How does a nanobody grip a site where greasy side chains lie among charged ones, and where the backbone has polar groups of its own to satisfy? Actinodefensin-associated protein B poses this problem across a surface of strands, loops and helical turns.

The target: MTAPARNPSGRFVLGPRVRLTWLPFGGAVLLNEKTLALAECVEEDAAVMGRLLAGERPDPGDPDVRRVVRDLLTSQWLVVTDEAK

The starting nanobody: EVQLVESGGGLVQPGGSLRLSCAASGFTFSSYFMSWVRQAPGKGLEWIGVILRTGLAMYNPSLKSLVTISRDNSKNTLYLQMNSLRAEDTATYYCARELVGTLGGPKSNIDIWGQGTTVTVSS

Folding the sequences together gives this model.
């Protein structure tokens, strides 16, 4: 049994020790400096991530946005802080 | 067999510069991200930076002003240029091959390490 989850109400920020670089033709690379885990993110997913980091709330009706938010949070590339505004 | 062999380490005075090389064999070097990692005596591993397939590099921000990572895919060689060296830069320096995952896929890890080359910064 599951009810549809709301988007997180706080602000998205990079996880602890996470580094991000944007690729020149789209996309991004994320690195955890502590674990040395590394992920490459395609242009469409990187654009979603960029909007989240800029403070946009994710569209809960868009399945690609939901997937990106889920993947970023479960792997701790991003975390949610308390909402400030 | 996959191998990474570092070279170029040695003794250097504070303020000096040093270029390390990492010779790769047994795999398609140009297809992989590559990293430099160091370990000072008695300390844990410290990531220095990663260079992407294209030559774009990401750096540990505390080291960014001191290091430059480059690669020459035609020679299967990774380089680490270090400048303005300090005693705390004394360490064994390792090159490493990165397994890169997708955003939601398994976490990537370093799967192949070199044996390391030792840099000693001492007056």

All structures and outcomes here come from computation, not experiment. Numbering is sequential along each chain, with no antibody scheme. Each variant is built on and compared with the template, the best design so far.

## F33R

In CDR1, the binder's F33 rests on target V29 and L38. Does F33R leave binding better or worse?

Worse, by prediction. No reliable pose emerges, but a charged group probably makes a poor partner for two hydrocarbon side chains.

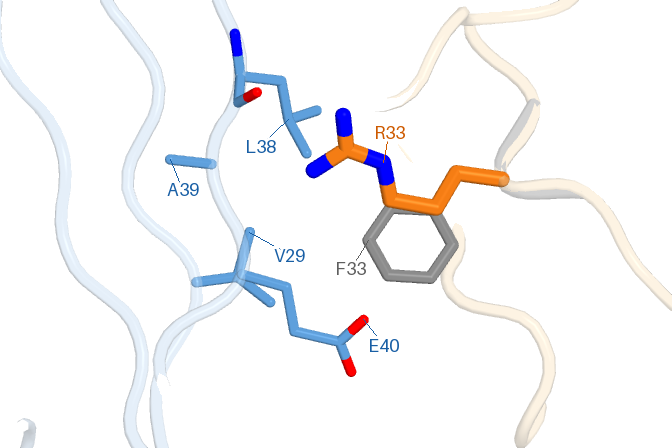
F33R overlaid on the template's pose near V29, L38, A39 and E40, with the old side chain gray, the new one orange and target residues blue. Throughout, dashed lines are the polar contacts of just the one model drawn; the description keeps to bonds found in a majority of the models.

## I110F

In CDR3, the binder's I110 touches target L36. Would I110F make a stronger or a weaker candidate?

Stronger, the prediction suggests. The ring has no steady contact with the target, so contacts don't explain the gain. I110F joins the template.

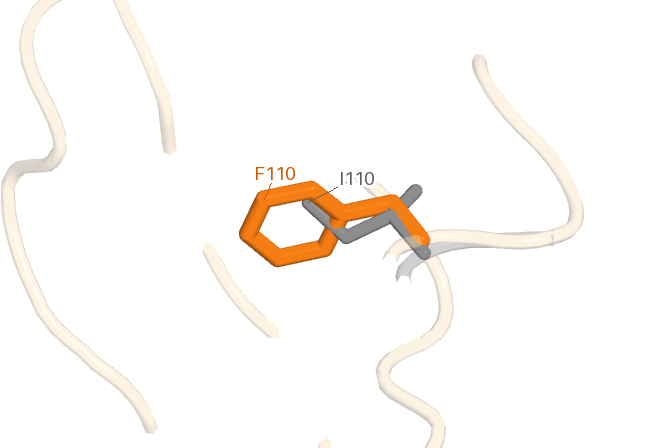
I110F, with the old binder laid onto the new pose and no target residue close enough to draw.

## M58Y

In CDR2, the binder's M58 lies against target R19, T21, V29 and L31. Does M58Y affect binding?

It seems to: predicted binding weakens. The pose is uncertain, but a rigid ring may fit this uneven patch less well than flexible methionine.

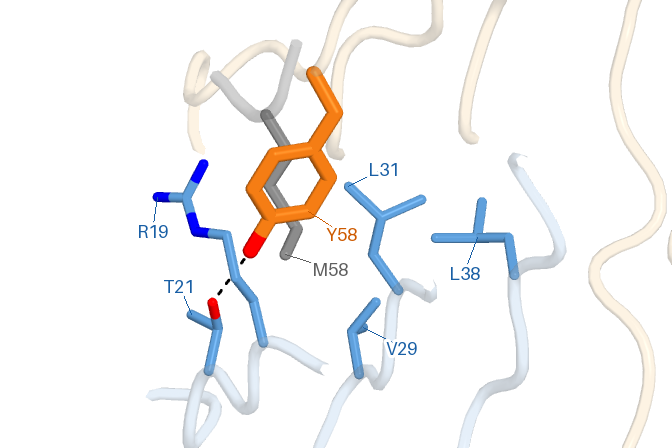
M58Y beside target R19, T21, V29, L31 and L38.

## L56E and N109G

The binder's L56, in CDR2, touches target T21, while its N109, in CDR3, has no steady target partner. True or false: L56E with N109G strengthens binding?

True, predicted binding improves greatly, and both replacements enter the template. E56 still touches target T21, and G109 remains without a partner. Elsewhere, binder G101 gains a backbone hydrogen bond to target L38 as binder S108 loses its bond there, and binder P106 settles against target S75 and W77. Glycine may let CDR3 reseat itself, though neither replacement can take the credit alone.

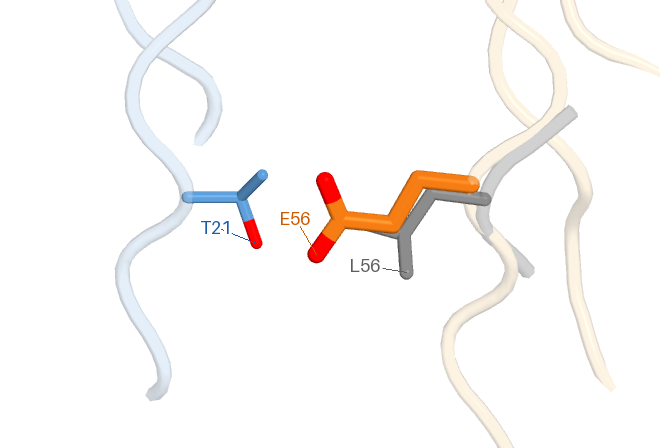
L56E beside target T21.

## L103Y and S108K

In CDR3, L103 nestles against target C41 and L72, with backbone hydrogen bonds to S75 and W77. Binder S108 only grazes target T35, L36 and A37. Is binding better or worse with L103Y and S108K?

Far worse, as modelled. Y103 adds hydrogen bonds to target E40, D45 and R67, but K108 finds no steady partner, and the contacts just gained by binder G101 and P106 vanish. The pair may displace the loop.

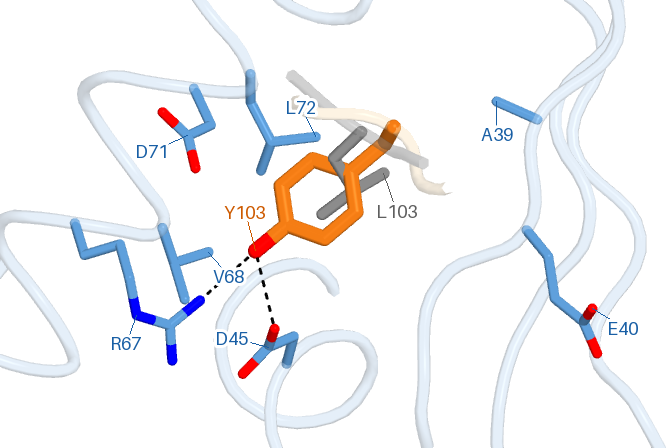
L103Y among target E40, D45, R67, D71 and L72.

## L103M

Methionine keeps the side chain facing target C41 and L72 nonpolar. Would L103M be a stronger or a weaker candidate?

Much weaker, by prediction. M103 also reaches target D45, V68 and W77, yet binder G101 loses its bond to target L38, and binder P106 leaves target S75 and W77. The longer chain seems to gain contacts at its neighbours' expense.

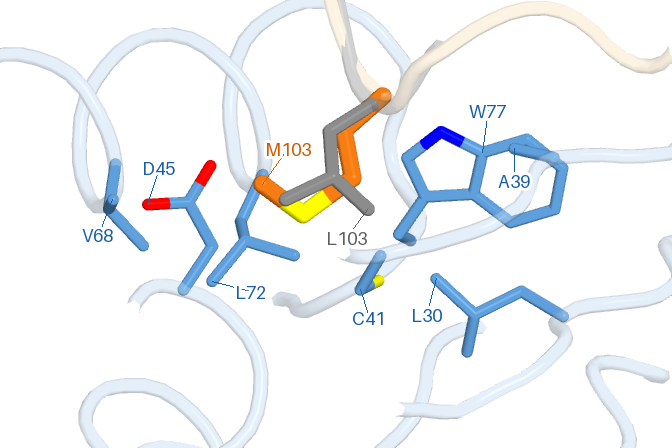
L103M among target C41, D45, V68, L72 and W77.

## M58L and L103I

The template's M58 touches target R19 and L31, and its L103 touches target C41 and L72. Do the conservative replacements M58L and L103I affect binding?

They seem to: computed binding weakens. L58 keeps only target L31. I103 adds packing on target D71 and W77 but loses the backbone bond to S75. Shape may matter as well as greasiness, though the two effects can't be separated.

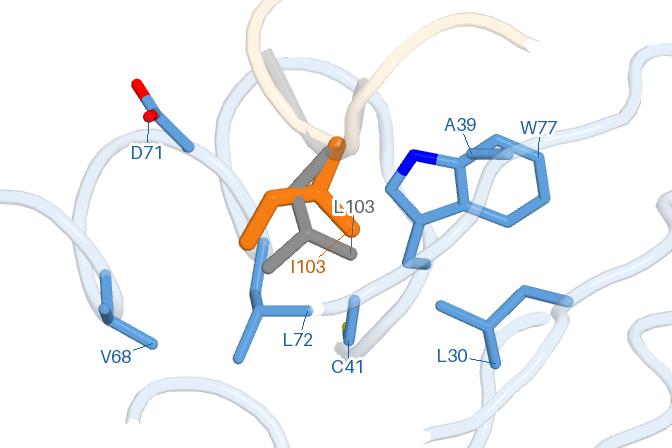
L103I among target C41, D71, L72 and W77.

## L52H and G101V

In CDR2, L52 leans on target V29, while G101 in CDR3 pairs its backbone with target L38 and E40. True or false: L52H with G101V strengthens binding?

False; predicted binding gets far weaker. H52 now touches target L23 and hydrogen-bonds to E40, while V101 keeps only the bond to target E40. Valine may crowd the backbone pairing, but histidine could share the blame.

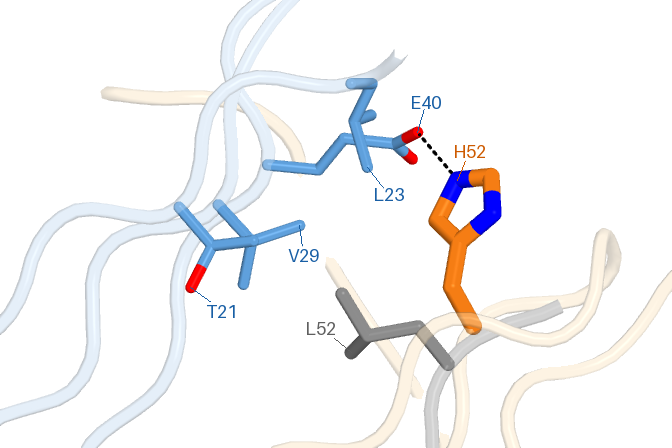
L52H near target T21, L23, V29 and E40.

## L52E and P106A

Binder L52 covers target V29, and P106, in CDR3, sits against target S75 and W77. Do L52E and P106A leave binding better or worse?

Far worse, by prediction, with no dependable pose. A charge beside valine could be costly, as could losing proline's stiffness and packing.

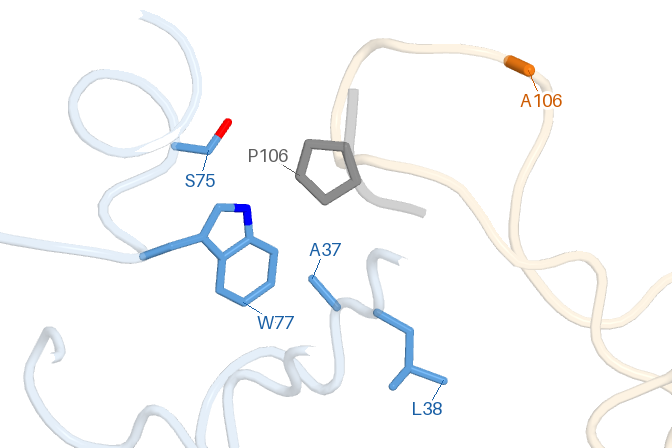
P106A overlaid on the template's pose near target A37, L38, S75 and W77.

## F33Y and V50W

Binder F33 touches target V29, and V50, in CDR2, touches target L38. Would F33Y with V50W make a stronger or a weaker candidate?

Much weaker, as computed. The variant can't be placed with confidence; perhaps this nonpolar patch lacks room for tryptophan or a partner for the hydroxyl.

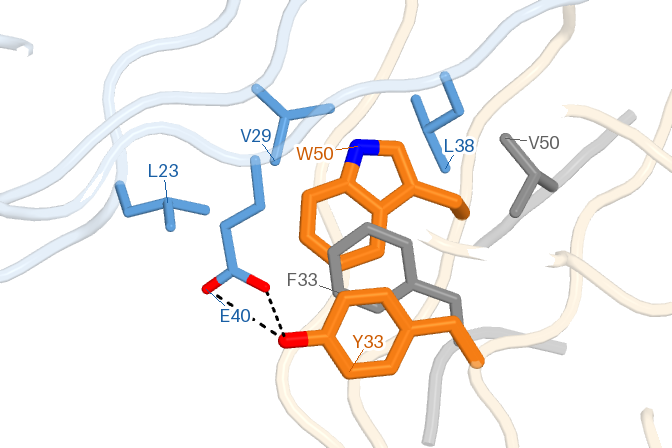
F33Y and V50W near target L23, V29, L38 and E40.

## E98N

At the base of CDR3, E98 lies against target L38. Does E98N affect binding?

It seems to: predicted binding improves, and E98N joins the template. N98 keeps that contact, while binder S108 gains hydrogen bonds to the backbone of target T35 and A37. A neutral amide is probably easier to bury beside leucine than a carboxylate.

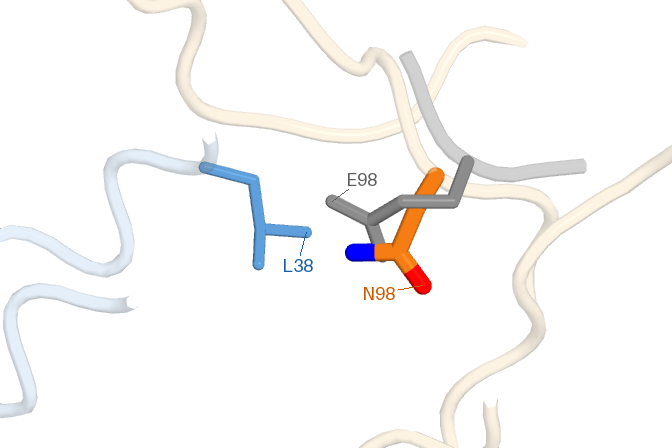
E98N beside target L38.

## S108L

Binder S108 now hydrogen-bonds to the backbone of target T35 and A37. True or false: S108L strengthens binding?

False; binding is expected to weaken. Leucine touches target A37, but its side chain cannot form hydrogen bonds, which likely explains the loss.

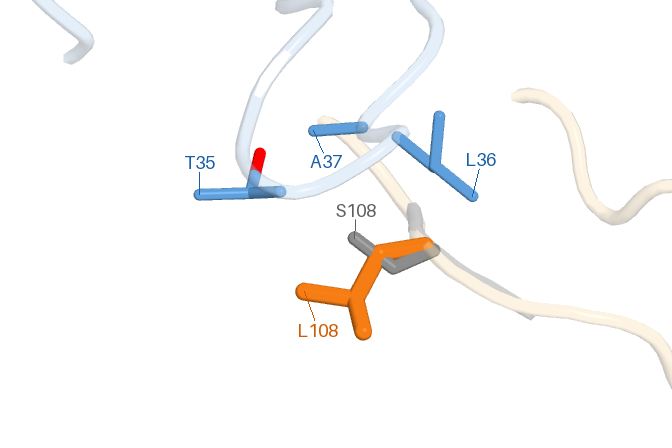
S108L beside target T35, L36 and A37.

## G101A

Binder G101 holds target L38 and E40 through backbone bonds. Does G101A, adding one methyl group, leave binding better or worse?

Far worse, by prediction. Both bonds survive, although binder L103 loses its backbone bond to target S75. The contacts hardly explain so large a drop; even a methyl may strain the loop.

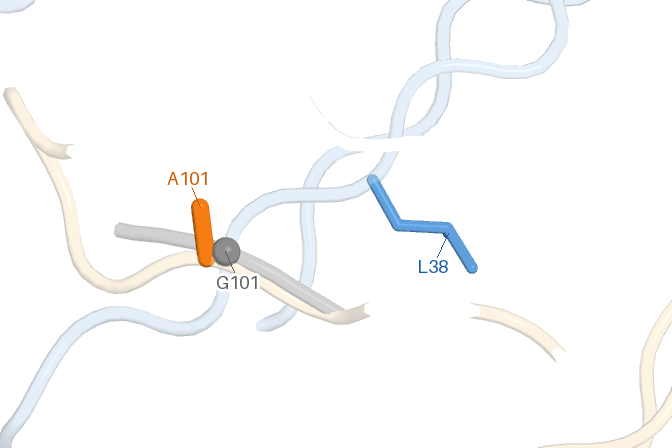
G101A beside target L38.

## G101Q

Glutamine puts a long polar side chain at that same pairing with target L38 and E40. Would G101Q be a stronger or a weaker candidate?

Much weaker, as modelled. Q101 keeps only the bond to target E40, and binder L103 again loses its bond to target S75. Taken with alanine, this suggests that the trouble is having a side chain at all.

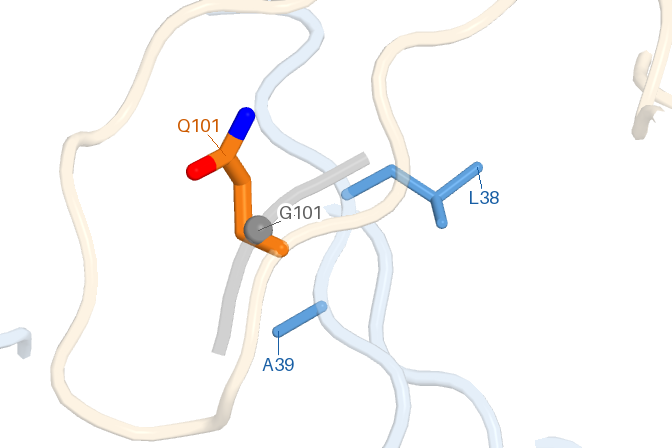
G101Q beside target L38 and A39.

## V100D

In CDR3, V100 presses on target L38 and A39. Does V100D affect binding?

It seems to: predicted binding weakens sharply, and no trustworthy pose results. Aspartate would probably bury a charge on a nonpolar surface, close to the target's negative E40.

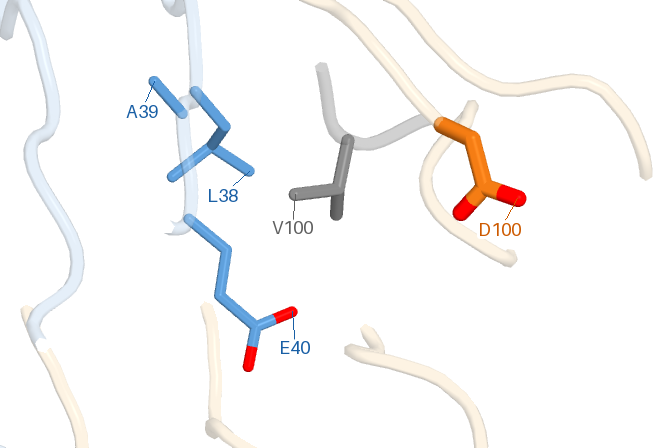
V100D overlaid on the template's pose near target L38, A39 and E40.

## L103Y

Binder L103 still rests on target C41 and L72. True or false: L103Y, with serine kept at binder position 108, strengthens binding?

False; computed binding gets far weaker. Tyrosine again hydrogen-bonds to target E40, D45 and R67, but binder S108 loses its bonds to target T35 and A37. As with methionine, extra local contacts seem to disturb the rest of the loop.

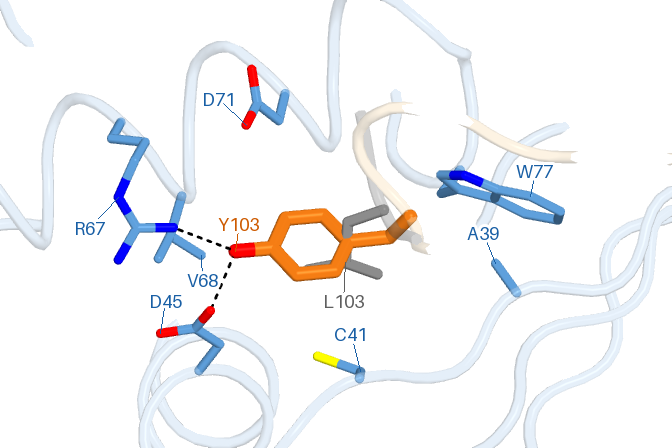
L103Y among target C41, D45, R67, D71 and W77.

## What does this target want?

The best design carries L56E, E98N, N109G and I110F, and is predicted to bind far better than the start, with a confidently modelled interface.

Its sequence: EVQLVESGGGLVQPGGSLRLSCAASGFTFSSYFMSWVRQAPGKGLEWIGVILRTGEAMYNPSLKSLVTISRDNSKNTLYLQMNSLRAEDTATYYCARNLVGTLGGPKSGFDIWGQGTTVTVSS

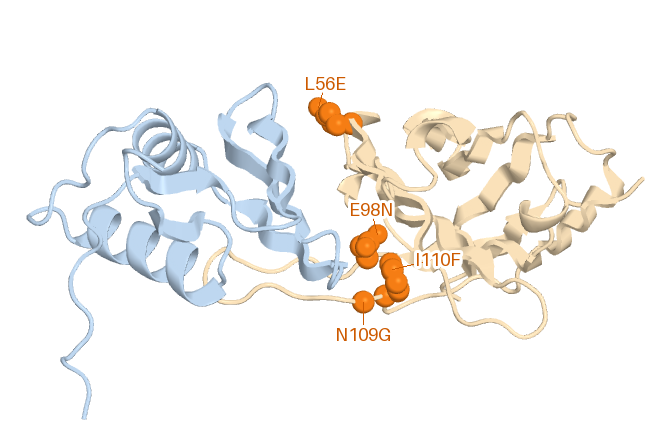
The final complex, with the target pale blue, the binder pale orange and side chains that differ from the start as orange spheres.

The predictions favor a CDR3 lying backbone to backbone with the target strand at L38 and E40. On the binder, that calls for glycine at 101, nonpolar valine at 100, and leucine at 103 to meet target C41 and L72. Neutral asparagine is preferred at binder position 98, and hydrogen-bonding serine at 108. Binder P106 covers target S75 and W77, though its contribution is never isolated.

Outside CDR3, the favored binder keeps hydrophobic F33, L52 and M58 over target V29 and L31. Its W47 on target L31 and L36, and its R53 salt bridge to target E40, are present but untested. Binder positions without steady contacts can count too: F110 is favored, as is G109 when paired with E56.

The predictions argue against charges on the nonpolar patch, extra bulk at the interface, and new side-chain contacts that cost the loop its hydrogen bonds to the target's backbone.